# An antibody Fv against a LytTR family transcriptional regulator

The surface covered by this Fv comprised an extended N-terminal segment, two helical stretches, and neighbouring strands and loops. It belonged to a LytTR family transcriptional regulator from a Chitinophagaceae bacterium.

Target sequence: MQWKEGKEEVRIAHPTDFYPKKMILKQGTRNYLLDTKDIVYCYSQNKVVYIVDANNQKYISDKSLLRLETELDPRSFFKANRTQIINFNFIRSFVTHERSKMKVEMKALAKDQTILISQTRVNAFRQWLYQQL

Starting Fv: VH: QVQLVESGGGLVQPGRSLRLSCAASGFTFDDYAMHWVRQVPGKGLEWVSGINWDGDITVYADFVKGRFTIARDNAKNSLFLQMNSLRAEDTALYYCAKDKFPLTDLDGVLDVWGQGTTVTVSS VL: AIQMTQSPSSLSASVGDRVTITCRTSQTDIGSFNWYQQKPGKAPKLLIYDADSLQSGVPSRFSGSGYGTDFTLTISSLQPEDFATYFCQQFYPPSGAFGQGTKVEIK

Computed backbone of the complex, before any changes:
Amino acid sequence: MQWKEGKEEVRIAHPTDFYPKKMILKQGTRNYLLDTKDIVYCYSQNKVVYIVDANNQKYISDKSLLRLETELDPRSFFKANRTQIINFNFIRSFVTHERSKMKVEMKALAKDQTILISQTRVNAFRQWLYQQL
Amino acid sequence: QVQLVESGGGLVQPGRSLRLSCAASGFTFDDYAMHWVRQVPGKGLEWVSGINWDGDITVYADFVKGRFTIARDNAKNSLFLQMNSLRAEDTALYYCAKDKFPLTDLDGVLDVWGQGTTVTVSS
Amino acid sequence: AIQMTQSPSSLSASVGDRVTITCRTSQTDIGSFNWYQQKPGKAPKLLIYDADSLQSGVPSRFSGSGYGTDFTLTISSLQPEDFATYFCQQFYPPSGAFGQGTKVEIK
Repeated sequence: MQWKEGKEEVRIAHPTDFYPKKMILKQGTRNYLLDTKDIVYCYSQNKVVYIVDANNQKYISDKSLLRLETELDPRSFFKANRTQIINFNFIRSFVTHERSKMKVEMKALAKDQTILISQTRVNAFRQWLYQQL
Repeated sequence: QVQLVESGGGLVQPGRSLRLSCAASGFTFDDYAMHWVRQVPGKGLEWVSGINWDGDITVYADFVKGRFTIARDNAKNSLFLQMNSLRAEDTALYYCAKDKFPLTDLDGVLDVWGQGTTVTVSS
Repeated sequence: AIQMTQSPSSLSASVGDRVTITCRTSQTDIGSFNWYQQKPGKAPKLLIYDADSLQSGVPSRFSGSGYGTDFTLTISSLQPEDFATYFCQQFYPPSGAFGQGTKVEIK
């Protein structure tokens, strides 16, 4: 029997690490070279990871959200919950939500997109925000 | 319906190796991350390792890093743990466990567990 | 290393009692936080996930709450089948930990 080992270990993203400034992403059959600073948020839906840019263009990522979390600069990117990663530079406002969660409004995002910081992530989110100021 | 069955446990001498297997049934195996958790009788639970649904990402507890390797064969609905350089403190009941949510990497919400397989490391 | 302090380590209670188990974590970035029940000779069973969400098939007398680093499992009216050991758990890749357990015994 051929046993397949896992390909890569996850490491903790660190602010002093070097992070790529660009990514190659697909939209249909076309490849795009996207600056990571222009990424508004990443999300997973139905086994597909999407990346949304500042022009509300949606791209498919070959990388999982966990992989993206390790490759994106943690000074700019925060995993809000199990399905969404958000960019500090596009946060417009935030407010306490039911059961000690937090609701985040993003610039450049359609109104019907909800960003919720889970109850267990709120303290980390507050700490992360203030470190960027 | 959803079922996990571990095998491969046994008595081994320190420094030797052992390979655990976990057979999964009753769910779409390749949609879910999988984990190994161990328990020493009379003590708490220790998370050992996890692997994401397609096998591209593995994570390990510090106390097993470099000695244990997690792997999966999605075609055979099987999870594995290769345990090398075994120590007395690795003696435990080893559980295979399923992550609850599909389409996520590793959440650690363990909704289905096997019955466990016993590993004893002794001279 | 994640330190999870579960209290109490054991308790004695009667059927019908309200039981509260607490868990404190040393981590401020928690990820998922879950509660499990384990009966002798059996594997752990998931009760509560994401701090306060009830797992399918678990009776509504079980509830979870928590904020910050402090989390609570409550059994509103203890039943005979609830005498077991309870574990809290935190997981955020690449690491996770369980509390040391709370044994709930018949008085």

At the outset, heavy CDR2 and the adjacent framework lay along target residues Met1 to Val10. Heavy CDR3 reached target Lys47, Leu66 and Arg82, while light CDR1 met the target helix bearing Thr120 and Arg121. Binder residues are labelled heavy or light and numbered sequentially along each chain. All structures and effects on binding described here came from computation, and none was measured.

## 1. Heavy Asp56Asn/light Tyr92Ile

This pair was predicted to destabilize the starting complex severely. Heavy Asp56 had formed a salt bridge with target Lys7, and light Tyr92 had hydrogen-bonded to target Glu69 and Arg121. Asparagine lacks the charge and isoleucine the hydroxyl, so either loss may have mattered, but the mutant could not be placed reliably on the target.

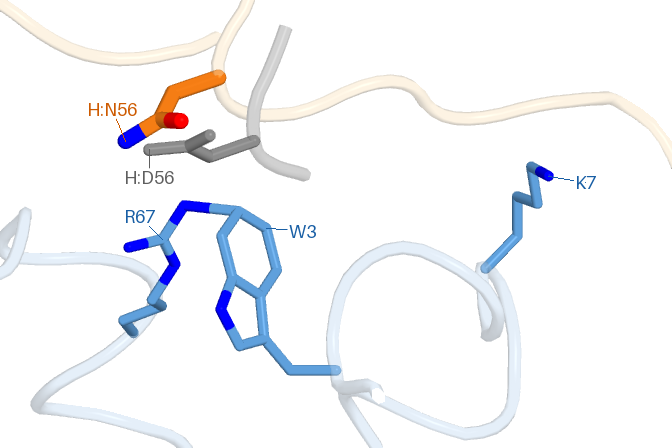
Heavy Asp56Asn is shown near target Trp3, Lys7 and Arg67, with the old side chain gray, the new one orange and target residues blue. In every panel, a dashed line is a polar contact in that particular model; the text goes by what most predictions agree on, which may be fewer bonds.

## 2. Light Gly31Gln

Computed binding went up, and this mutant became the current lead. Glutamine kept the backbone hydrogen bond that glycine had made to target Thr120 and added a hydrogen bond to target Lys79. A polar side chain long enough to reach the lysine probably accounted for the gain, although contacts also shifted elsewhere, including a new salt bridge between heavy Asp30 and target Lys47.

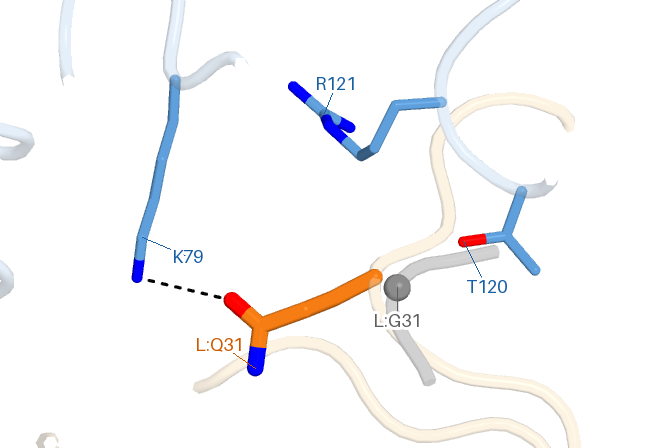
Light Gly31Gln is shown with target Lys79, Thr120 and Arg121.

## 3. Heavy Ile51Gln/Phe101Gln

The double mutant was predicted to bind far worse than the current lead. Heavy residue 51 had little target contact in either form, and heavy Gln101 still lay against target Arg82. The cost may have come from losing an aromatic face beside the arginine, or from disturbing heavy CDR2, where Gly55 lost its backbone hydrogen bond to target Lys7.

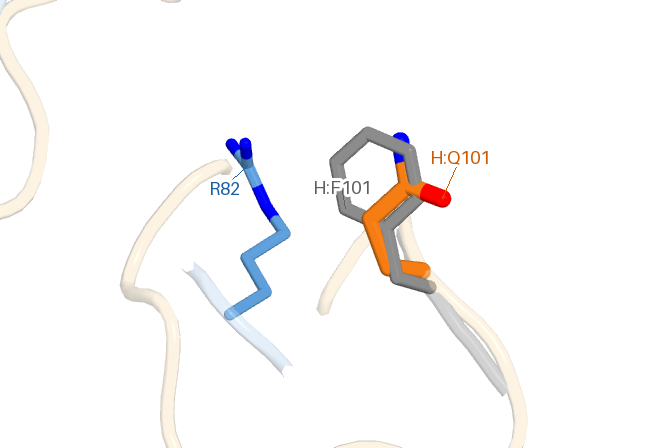
Heavy Phe101Gln is shown beside target Arg82.

## 4. Heavy Asp56Glu/light Ile30Thr/light Pro94Met

Together these mutations were predicted to weaken binding. Light Met94 spread beyond the proline's contact with target Ile12 to reach Val10, Arg11, Leu66 and Thr70. However, heavy Glu56 kept its salt bridge to target Lys7 without the former backbone pairing, and light Thr30 lost a backbone hydrogen bond to target Arg121. The wider packing apparently failed to repay these losses.

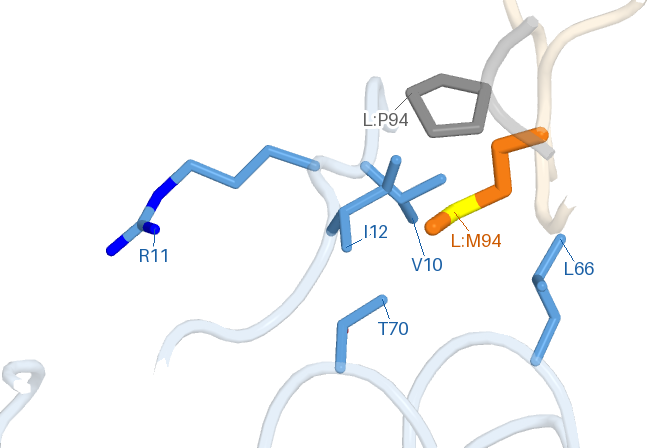
Light Pro94Met is shown among target Val10, Arg11, Ile12, Leu66 and Thr70.

## 5. Heavy Asp56Glu/Ile57Asp

This combination was predicted to stabilize the complex and was carried forward. Heavy Ile57 had rested against target Val10, Leu66 and Arg67. Aspartate retained the leucine contact while adding a hydrogen bond to target Ser64 and a salt bridge to Arg67. Since heavy Glu56 gave up the bonds to target Lys7 and Glu8, the new carboxylate at the start of the helix was the likelier source of the gain, though it was not tested alone.

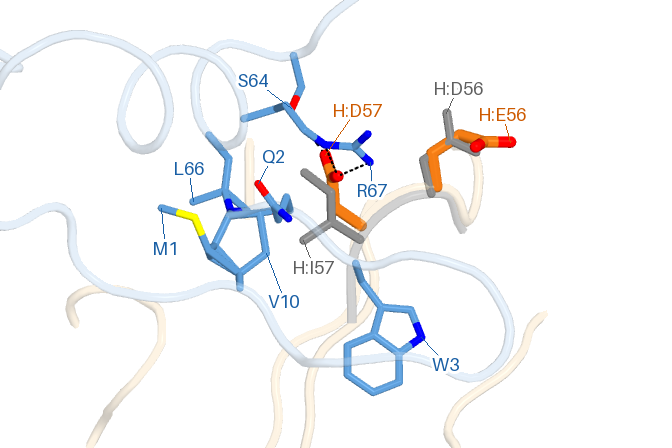
Heavy Asp56Glu/Ile57Asp is shown with target residues including Val10, Ser64, Leu66 and Arg67.

## 6. Heavy Phe101Met/light Gln31Asp/light Pro94Ile

Computed binding went down sharply. Heavy Met101 still met target Arg82, while light Ile94 kept the contact with target Ile12 but not Val10. Light Asp31 lost the hydrogen bond to target Lys79, suggesting that a complementary charge could not make up for a shorter reach. Its share of the decline could not be separated from the others.

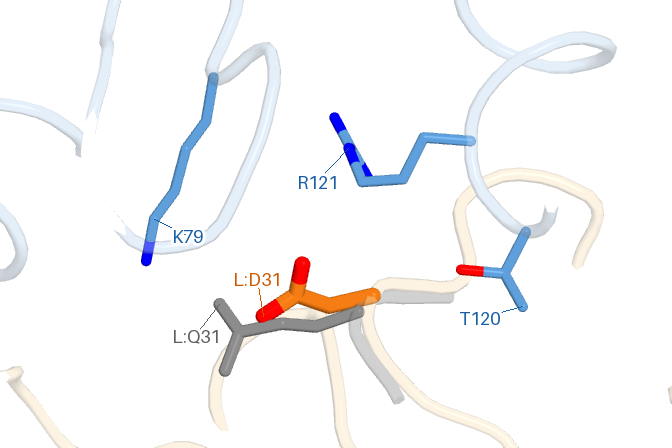
Light Gln31Asp is shown near target Lys79, Thr120 and Arg121.

## 7. Heavy Asp30Glu/Thr58Arg/Leu103Ile

The triple mutation was predicted to be neutral and was not retained. Heavy Arg58 gained a salt bridge to target Glu5, whereas heavy Glu30 lost one to target Lys47. Heavy Ile103 touched that lysine as leucine had. One ion pair may simply have offset the other.

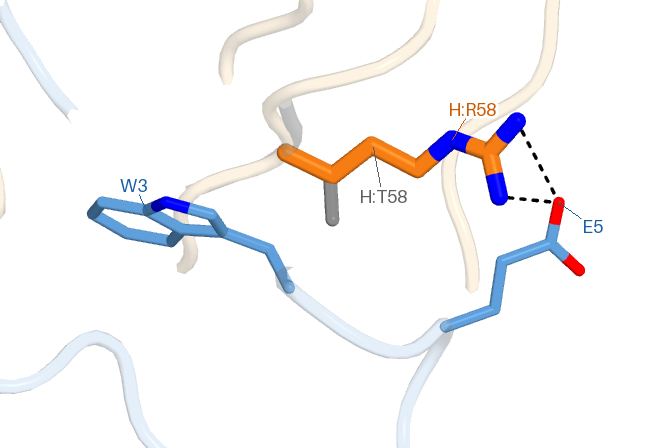
Heavy Thr58Arg is shown with target Trp3 and Glu5.

## 8. Light Asp29Asn

Computed binding was essentially unchanged, and the current lead stood. The salt bridge to target Arg121 became a hydrogen bond, implying that a neutral amide served about as well as a carboxylate here.

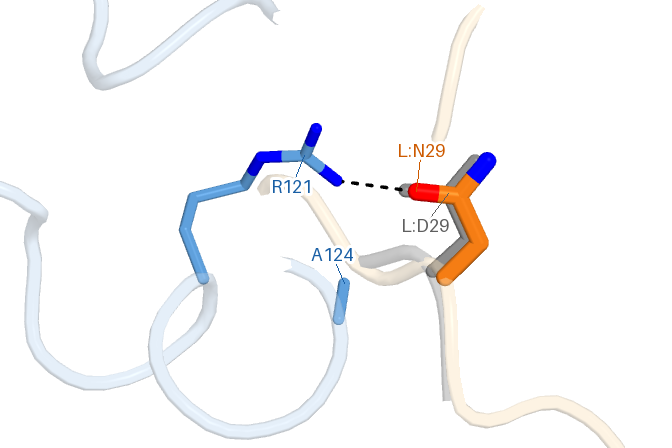
Light Asp29Asn is shown beside target Arg121 and Ala124.

## 9. Heavy Glu56Asp/heavy Leu106Phe/light Ile30Leu

These mutations were predicted to be deleterious. Heavy Asp56 recovered its salt bridge and backbone bond to target Lys7, heavy Phe106 settled against target Leu66, and light Leu30 added contact with target Thr120. Only the contact between heavy Asp57 and target Leu66 disappeared, so the contacts did not readily explain the decline.

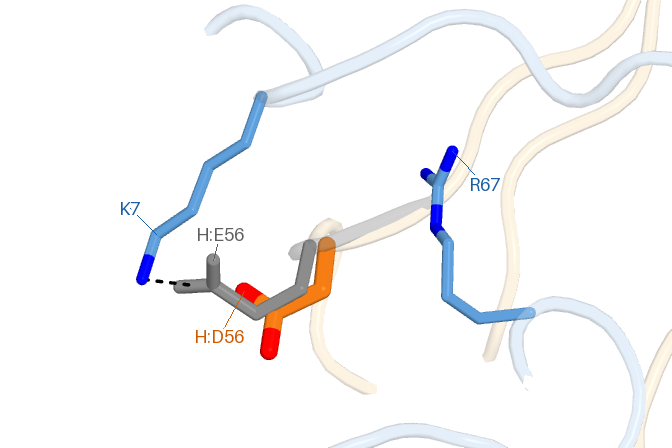
Heavy Glu56Asp is shown with target Lys7 and Arg67.

## 10. Heavy Leu103Gly/light Asp29Asn/light Asp52Leu

This mutant was predicted to bind better and became the current lead. Light Leu52 lay against target Gln119, which aspartate had only grazed. Heavy Gly103 relinquished target Lys47, but heavy Asp30 and Asp31 gained contacts with it, perhaps because removing the leucine made room. Light Asn29 again hydrogen-bonded to target Arg121. Its earlier neutrality pointed to one or both of the other mutations as the cause.

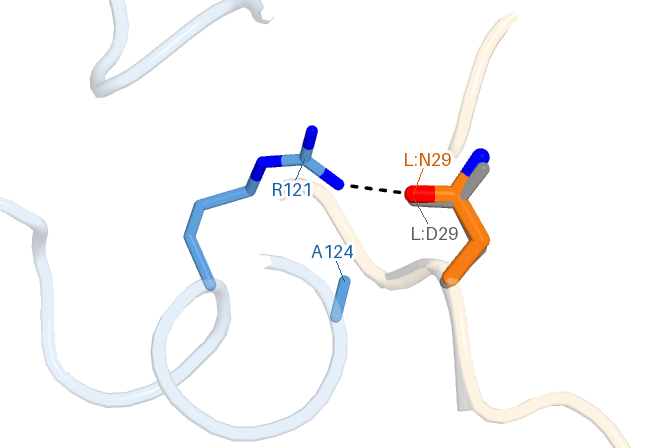
Light Asp29Asn is shown with target Arg121 and Ala124.

## 11. Heavy Asp57Ile/heavy Thr104Pro/light Leu52Asp

The set was predicted to weaken binding greatly. Heavy Ile57 could not maintain the polar bonds to target Ser64 and Arg67, and heavy Pro104 lost the threonine's contact with target Lys47. Light Asp52 exchanged contact with target Gln119 for a salt bridge to Arg99. The result was consistent with a preference for aspartate at heavy 57, without isolating it.

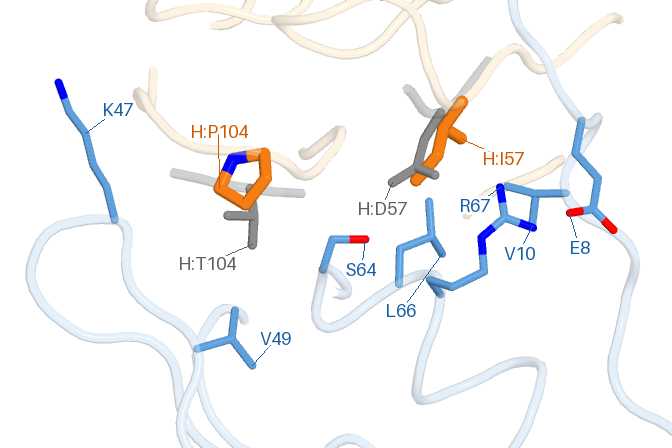
Heavy Asp57Ile/Thr104Pro is shown with target residues including Lys47, Ser64, Leu66 and Arg67.

## 12. Light Asp50Asn/Pro93Leu

The two mutations were predicted to destabilize the complex. Light Leu93 contacted target Leu66 as proline had, but light Asn50 lost the salt bridge to target Arg82. The missing charge was a plausible cause, although replacing proline could also have loosened light CDR3.

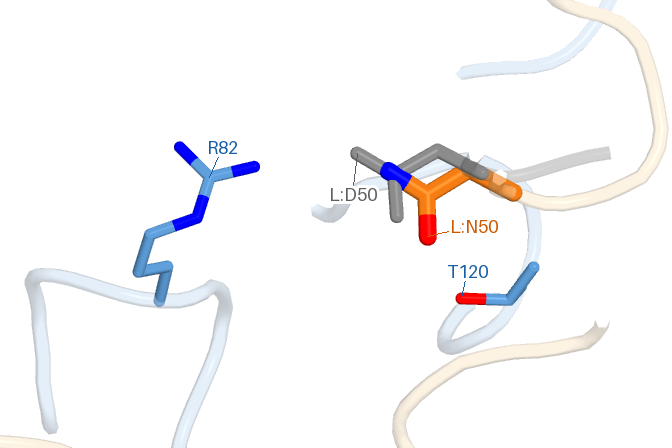
Light Asp50Asn is shown near target Arg82 and Thr120.

## 13. Heavy Asp105Val

This single mutant was predicted to bind worse. The aspartate had formed a salt bridge with target Lys79, hydrogen-bonded to the backbone of target Leu66, and touched both Leu65 and Leu66. Valine preserved only the packing against target Leu66. Despite its flanking leucines, the site appeared to favor a charged hydrogen-bond acceptor.

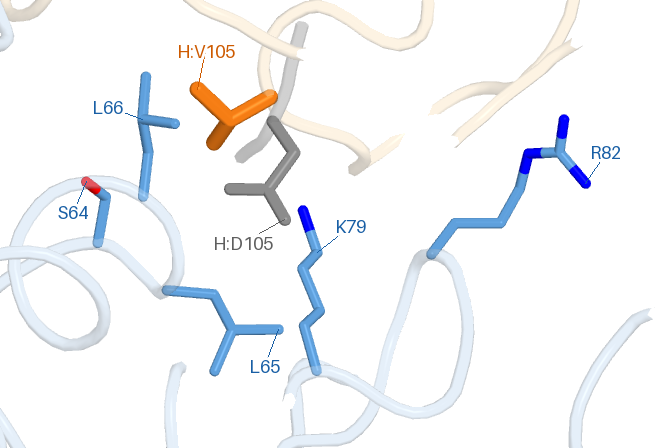
Heavy Asp105Val is shown among target Ser64, Leu65, Leu66, Lys79 and Arg82.

## 14. Heavy Asp54Ile/heavy Gly55Met/light Phe33Tyr

Computed binding went down steeply. Heavy residues 54 and 55 had skimmed the target's N-terminal segment, but their replacements met target Ser64 and Asp62, respectively. Light residue 33 remained marginal to the interface. The change of partners suggested that hydrophobic bulk in heavy CDR2 had shifted the Fv on its target.

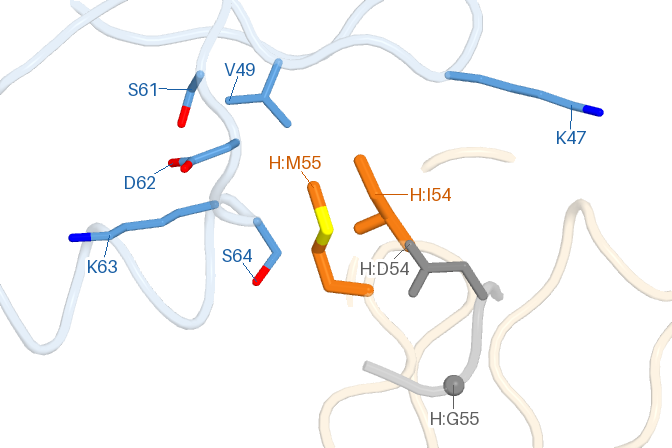
Heavy Asp54Ile/Gly55Met is shown near target Asp62 and Ser64, with the old binder superimposed on the new pose.

## 15. Light Leu52Ile

The exchange was predicted to be neutral, leaving the current lead in place. Both isomers rested against target Gln119, which suggested little sensitivity to where the side chain branched.

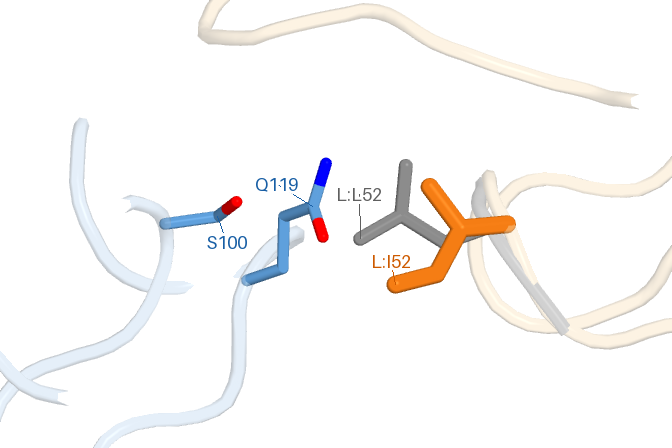
Light Leu52Ile is shown with target Ser100 and Gln119.

## The resulting Fv and the target's preferences

Mutant 10 was the best design overall and was predicted to bind far better than the starting Fv. It carried heavy Asp56Glu/Ile57Asp/Leu103Gly and light Asp29Asn/Gly31Gln/Asp52Leu.

Final Fv: VH: QVQLVESGGGLVQPGRSLRLSCAASGFTFDDYAMHWVRQVPGKGLEWVSGINWDGEDTVYADFVKGRFTIARDNAKNSLFLQMNSLRAEDTALYYCAKDKFPGTDLDGVLDVWGQGTTVTVSS VL: AIQMTQSPSSLSASVGDRVTITCRTSQTNIQSFNWYQQKPGKAPKLLIYDALSLQSGVPSRFSGSGYGTDFTLTISSLQPEDFATYFCQQFYPPSGAFGQGTKVEIK

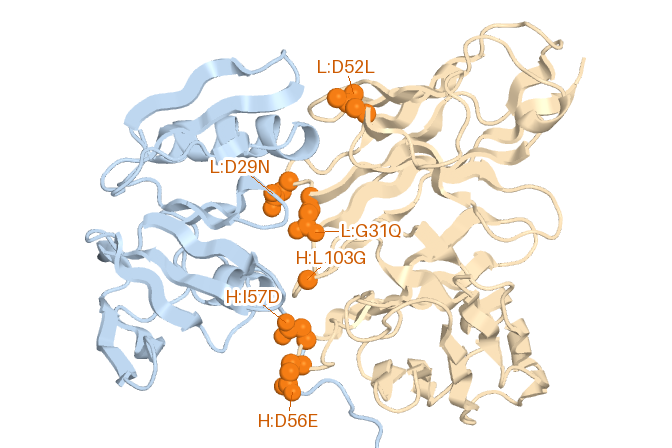
The final complex is shown with the target pale blue, the binder pale orange and side chains that differ from the start as orange spheres.

The predictions favored acidic and polar groups placed within reach of the target's basic residues. Single mutations gave the clearest support to light Gln31 and heavy Asp105, both directed at target Lys79. Combined mutations suggested keeping heavy Asp57 for target Ser64 and Arg67, light Asp50 and aromatic heavy Phe101 for target Arg82, and light Tyr92 for target Glu69. Charge was not needed everywhere: light 29 tolerated an amide, light 52 accepted leucine or isoleucine, and glycine sufficed at heavy 103.

The predictions disfavored valine at heavy 105 and, less directly, hydrophobic bulk at heavy 54 and 55, loss of the ring at heavy 101, and shortening light Gln31 to aspartate. Added nonpolar contact was no assurance of better computed binding, especially when hydrogen bonds were lost alongside it.